Designing a nanobody against dihydrodipicolinate reductase

The target was dihydrodipicolinate reductase from Roseobacteraceae, possibly a single domain of it: MSNRVAVTIAAAAALLVPQVAQAELKRIEDKSEFMQMVQGKTLSRPLVRLTVTADGRITGRGVTWDVTGSWDWKNGFFCRDLNWGGDDLGYNCQAVLANGSEMRFIADQGAGQSADFRLR

The starting nanobody, numbered sequentially along its chain, was: EVQLVESGGGLVQPGGSLRLSCAASGGTSSNNSMGWFRQAPGKEREFVAAIRVRKGSTAYADSVKGRFTISADNSKNTAYLQMNSLKPEDTAVYYCAKLDGGYYYDWGQGTLVTVSS

All structures and effects on binding were computed, and none was tested by experiment.

Trial 1. The swap D100K reversed the charge of a CDR3 residue that only grazed the target's Q113. Next to the starting design, the variant was predicted to bind about equally well. Lysine made the same glancing contact, so charge here probably mattered little. The starting design remained the running best.

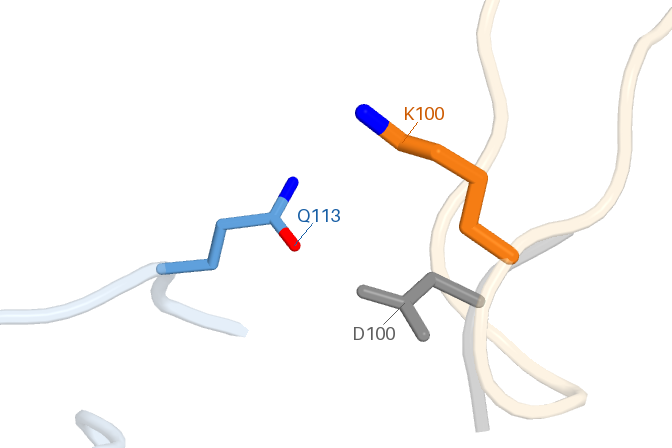
D100K beside the target's Q113, with the old side chain in gray, the new one in orange and target residues in blue. These views use one predicted model apiece and draw its polar contacts as dashes; the text counts only contacts that most of the models share.

Trial 2. L99I changed a CDR3 leucine that lay against the target's W84. Given this swap, the variant was expected to surpass the running best in binding. Isoleucine touched the same tryptophan, so the contacts did not explain the gain, although branching closer to the backbone may have steadied the loop. L99I was carried forward.

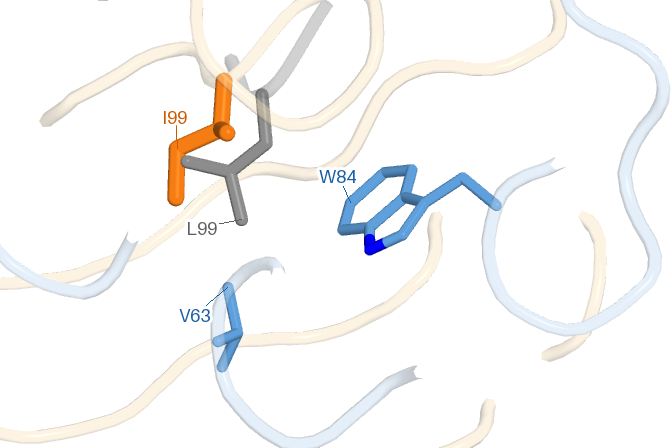
L99I with the target's V63 and W84.

Trial 3. R52K+Y105D altered two loops. In CDR2, R52 touched the target's W65 and W84, hydrogen-bonded to the backbone of W84 and G85, and formed a salt bridge with D87. In CDR3, Y105 lay against the target's R45 and hydrogen-bonded to the P46 backbone. The predicted verdict was neutral for binding. The binder shifted, with K52 keeping the salt bridge and the bond to W84, while D105 paired with the target's R45. That new charge pair may have offset lost contacts, including those of the binder's Y103 with the target's V48 and R80. Neither swap was kept.

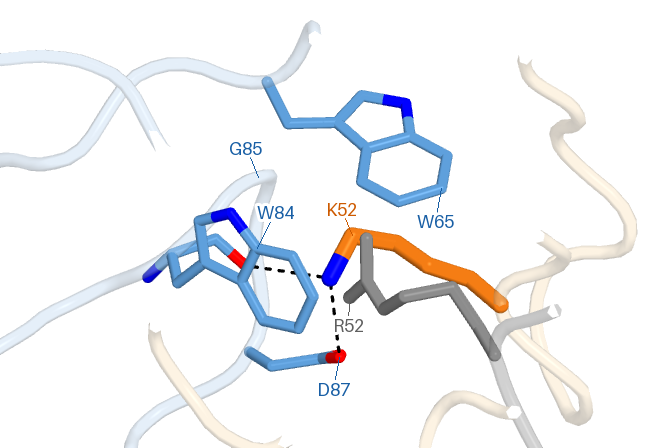
R52K with the target's W65, W84, G85 and D87.

Trial 4. Y104E replaced a CDR3 tyrosine that hydrogen-bonded to the target's Q94 and rested along Q113, S114 and A115. Next to the running best, the variant was predicted to bind worse. No reliable binding arrangement emerged, leaving the cause uncertain, but a negative charge may have been unwelcome on a target strand that also carried D116. The swap was dropped.

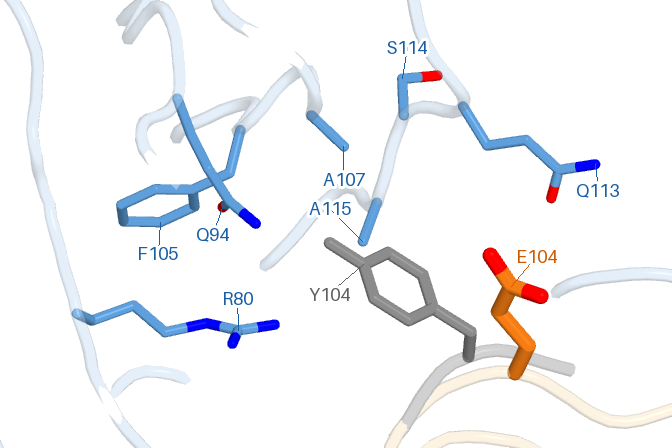
Y104E with target residues including Q94, Q113, S114 and A115.

Trial 5. D100S+G101V changed adjacent CDR3 residues that merely brushed the target, D100 at Q113 and G101 at L89. Given this pair, the variant was expected to outperform the running best. Both new residues hydrogen-bonded through their backbones to the target's R45, and valine nestled against L50, V67 and W84. Covering that hydrophobic patch and anchoring the backbone could each have helped, and neither swap was tested alone. Both were carried forward.

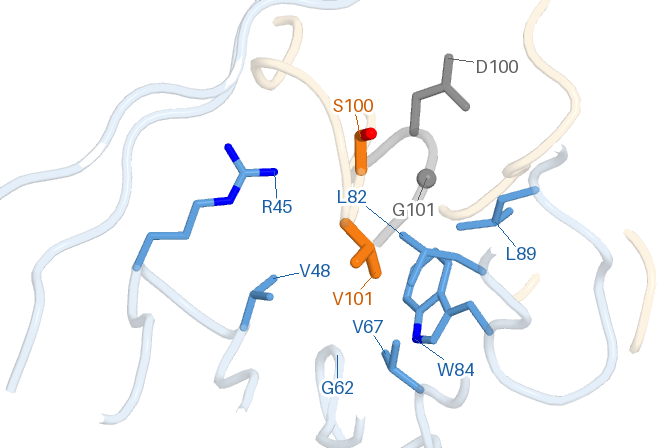
D100S+G101V, with the old binder laid onto the new pose, among target residues including R45, V48, V67 and W84.

Trial 6. N31W enlarged a CDR1 residue that skimmed the target's W84 and L89. The swap was judged neutral for predicted binding. Tryptophan found no lasting contact, which suggested that this position lay too far out for added bulk to be useful. The running best was unchanged.

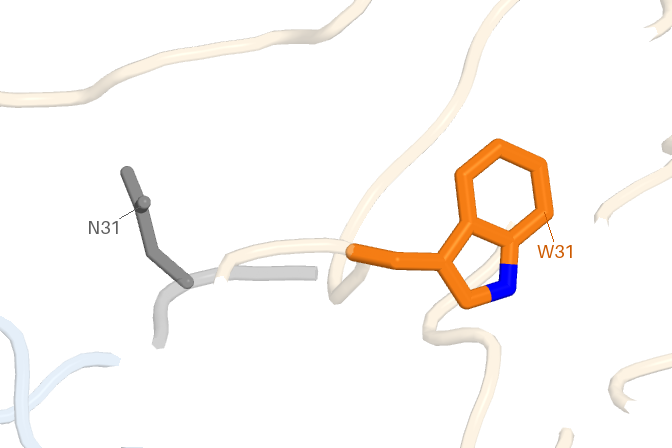
N31W, with the old binder laid onto the new pose and no target residue close enough to be drawn.

Trial 7. A50L+Y103R changed a CDR2 alanine touching the target's V63 and a CDR3 tyrosine touching A107 and Q113, whose backbone bonded to R45. Compared with the running best, the variant was predicted to bind more weakly. Leucine met the target's W65 instead of V63, and arginine kept the backbone bond and the Q113 contact but lost A107. A positive charge near the target's R45 and R80 may have been unfavorable, though the two swaps could not be separated here. Both were discarded.

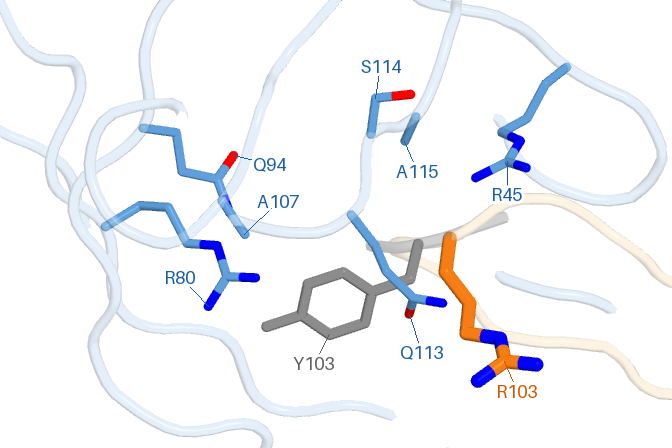
Y103R with target residues including R45, R80, A107 and Q113.

Trial 8. S100Y replaced the CDR3 serine whose backbone hydrogen-bonded to the target's R45. With this swap, the variant was expected to fall far short of the running best. Tyrosine made no stable contact, and the neighboring binder residue V101 lost both its own bond to R45 and its contact with the target's L50. The ring probably could not fit without disturbing this stretch of loop. Serine was retained.

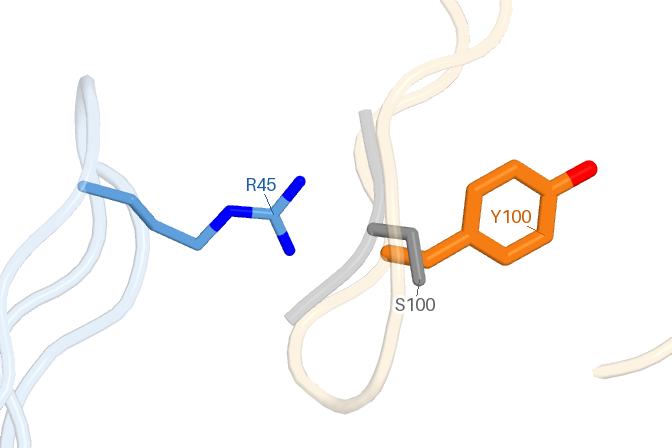
S100Y beside the target's R45.

Trial 9. Y104N shortened a CDR3 residue that now touched the target's Q113 and shared a backbone-to-backbone hydrogen bond with S114. The predicted effect on binding was strongly stabilizing. Asparagine preserved that bond, settled against A115 and D116, and hydrogen-bonded to both the backbone and the side chain of D116. Its short, uncharged amide could both donate and accept hydrogen bonds, and likely suited this strand better than tyrosine or glutamate. Y104N joined the running best.

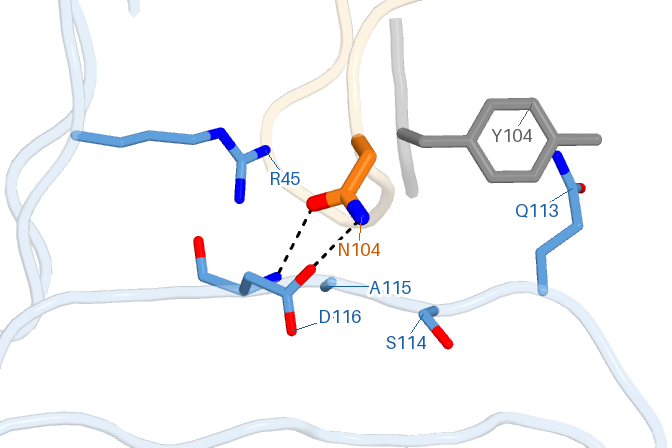
Y104N with the target's R45 and Q113 through D116.

Trial 10. Y103S removed the ring from a CDR3 residue that touched the target's Q113 and bonded through its backbone to R45. Next to the running best, the variant was predicted to bind about as well. Serine maintained both interactions, implying that the ring contributed little in this arrangement. The swap was not adopted.

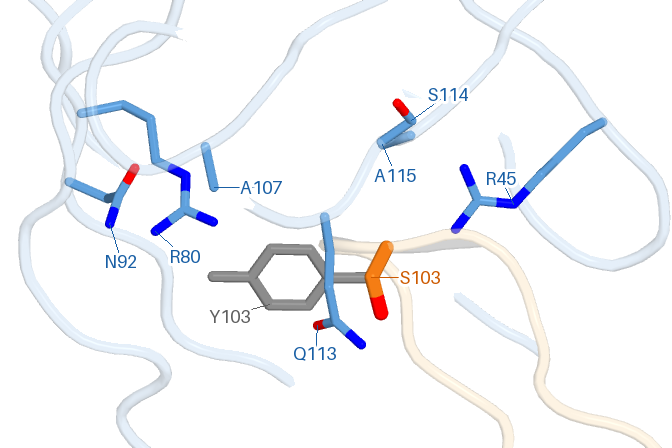
Y103S with target residues including R45, R80, A107 and Q113.

Trial 11. A59R lengthened a CDR2 residue lying against the target's T64 and W65. Given this swap, binding was expected to be much weaker than for the running best. Arginine touched V63 and T64 but lost W65, and the binder's K55 parted from the target's G86. A long, charged side chain without an acidic partner probably fitted poorly where alanine had allowed a close approach. Alanine stayed.

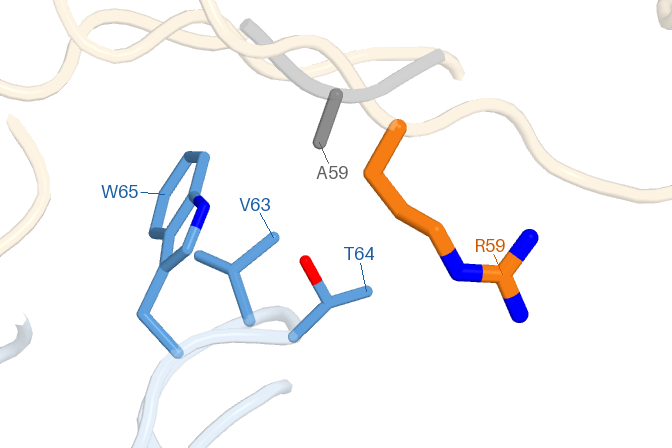
A59R with the target's V63, T64 and W65.

Trial 12. A50L, this time alone, enlarged the CDR2 alanine touching the target's V63 and W65. The computed verdict was neutral for binding. Leucine reached W65 and W84 but gave up V63, while the binder's I99 lost W84, so one hydrophobic contact seemed to replace another. This cast suspicion on Y103R in trial 7, although the running best had changed since then. A50L was set aside.

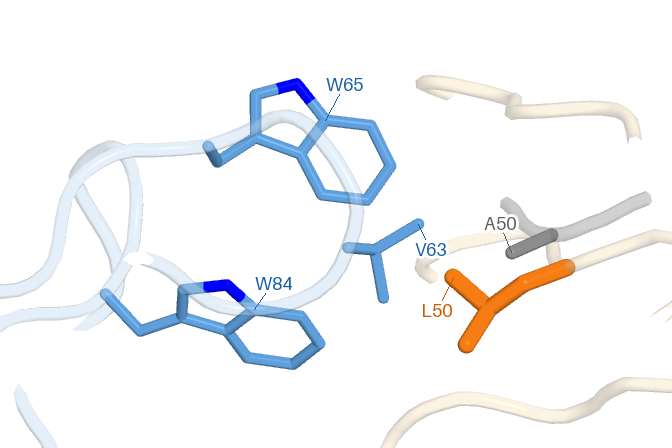
A50L with the target's V63, W65 and W84.

Trial 13. N31P placed proline in CDR1, where asparagine now only grazed the target's D87 and D88. Beside the running best, the variant was predicted to bind similarly. Like tryptophan before it, proline made no persistent contact, again suggesting a position outside the working interface. Asparagine was kept.

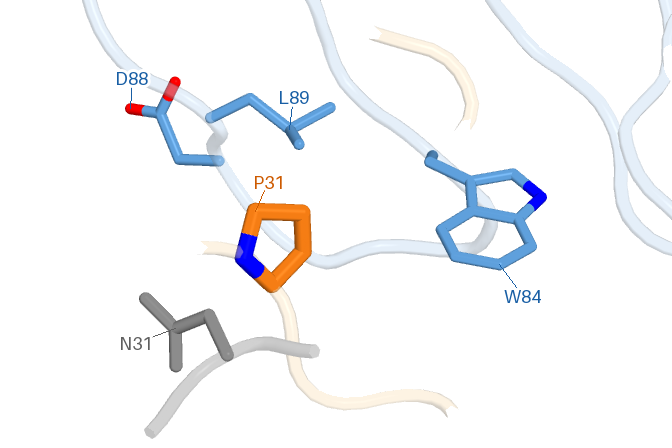
N31P with the target's W84, D88 and L89.

Trial 14. K55N changed a CDR2 lysine that rested on the target's G85 and G86. With this swap, the variant was expected to roughly equal the running best. Asparagine lost steady contact with that loop, but the binder's R54 formed a salt bridge with the target's D87, and its N31 bonded to the D88 backbone. These neighbors may have made up the difference. The running best stood.

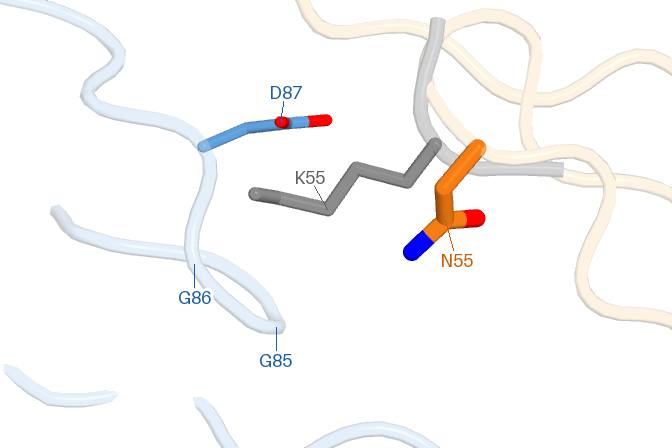
K55N with the target's G85, G86 and D87.

Trial 15. Y103A+N104Y changed two CDR3 residues. Y103 touched the target's Q113 and bonded through its backbone to R45, while N104 touched A115 and hydrogen-bonded to S114 and D116. The pair was predicted to be strongly destabilizing for binding. Alanine preserved the contacts of position 103, whereas tyrosine kept the S114 bond but exchanged A115 and D116 for Q113. Because this reversed trial 9, and serine had been tolerated at 103, losing asparagine was the likelier cause. Neither swap was kept.

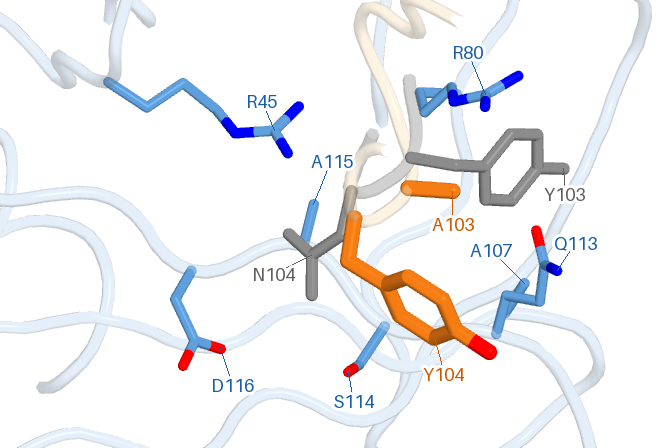
Y103A+N104Y with target residues including R45 and Q113 through D116.

Trial 16. R52I+Y103F removed polar groups from two loops. In CDR2, R52 touched the target's W65 and W84, bonded to the W84 backbone and formed a salt bridge with D87. In CDR3, Y103 still met the target's R45 and Q113. Next to the running best, the variant was predicted to bind far worse. Isoleucine could form neither of arginine's polar links, and the binder shifted. Phenylalanine occupied the target's V48, L50, V67, W84 and L89, while the binder's S100 and V101 lost their bonds to R45. Either the missing charge or the rearranged CDR3 could have been responsible, and both swaps were dropped.

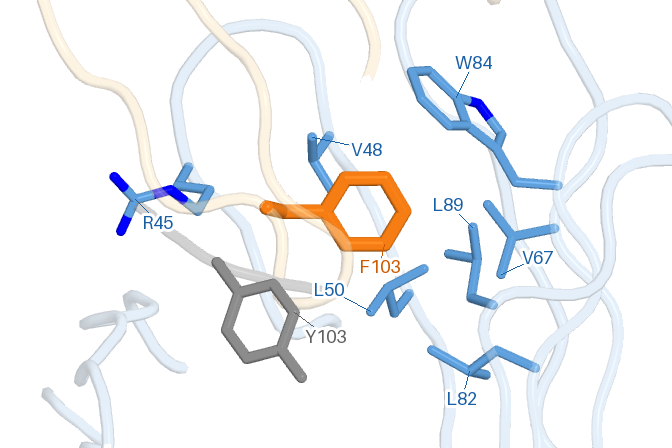
Y103F with target residues including R45, V48, L50, V67, W84 and L89.

Trial 17. R52K, now alone, replaced the CDR2 arginine that touched the target's W65, W84 and D87. Given this swap, the variant was expected to bind better than the running best. Lysine kept the D87 salt bridge and the bond to the W84 backbone, and leaned on G85 instead of D87. Its slimmer tip may have fitted this loop better, though the contacts changed too little to be sure. The neutral outcome of trial 3 had involved Y105D and an earlier CDR3. R52K was carried forward.

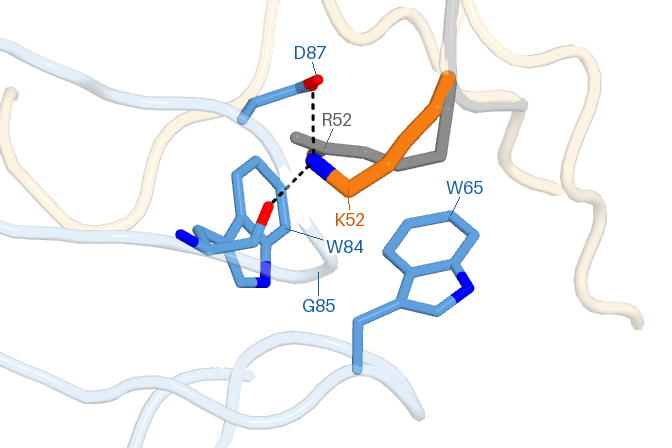
R52K with the target's W65, W84, G85 and D87.

The best design overall carried R52K+L99I+D100S+G101V+Y104N and was predicted to bind far better than the starting nanobody, with a confidently modeled interface. Its sequence was: EVQLVESGGGLVQPGGSLRLSCAASGGTSSNNSMGWFRQAPGKEREFVAAIKVRKGSTAYADSVKGRFTISADNSKNTAYLQMNSLKPEDTAVYYCAKISVGYNYDWGQGTLVTVSS

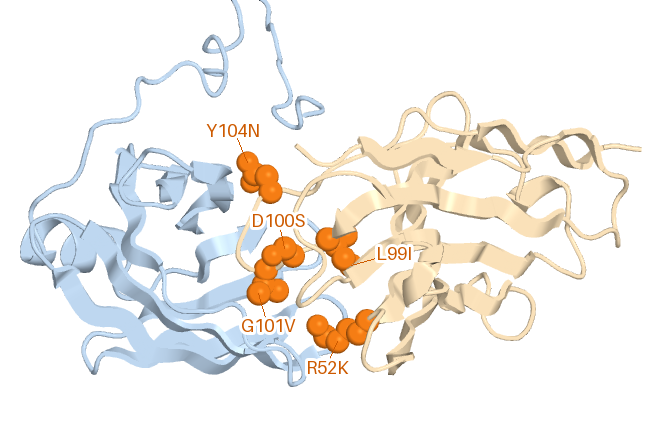
The whole final complex, with the target in pale blue, the binder in pale orange and side chains that differ from the start as orange spheres.

Taken together, the predictions favored a binder that covered the target's hydrophobic patch and held the polar groups around it. In CDR3, this meant isoleucine at 99 against the target's W84, valine at 101 against V48, V67 and W84, and serine at 100, whose backbone joined that of binder residue 103 in bonding to the target's R45. The largest predicted gain came from asparagine at 104, which hydrogen-bonded to the target's S114 and D116. In CDR2, the predictions favored lysine at 52, lying against the target's W65 and W84 and pairing with D87, and a small residue at 59. The framework residues F37 and F47 covered the target's L47 but were never varied.

Binder positions 31, 50 and 55 accepted the single swaps tried without predicted gain, as did 103 with serine. The predictions argued against tyrosine at 100, arginine at 59, and glutamate or a return to tyrosine at 104. Less certainly, because they were tested only in pairs, they also discouraged removing the positive charge at 52 and placing arginine or phenylalanine at 103.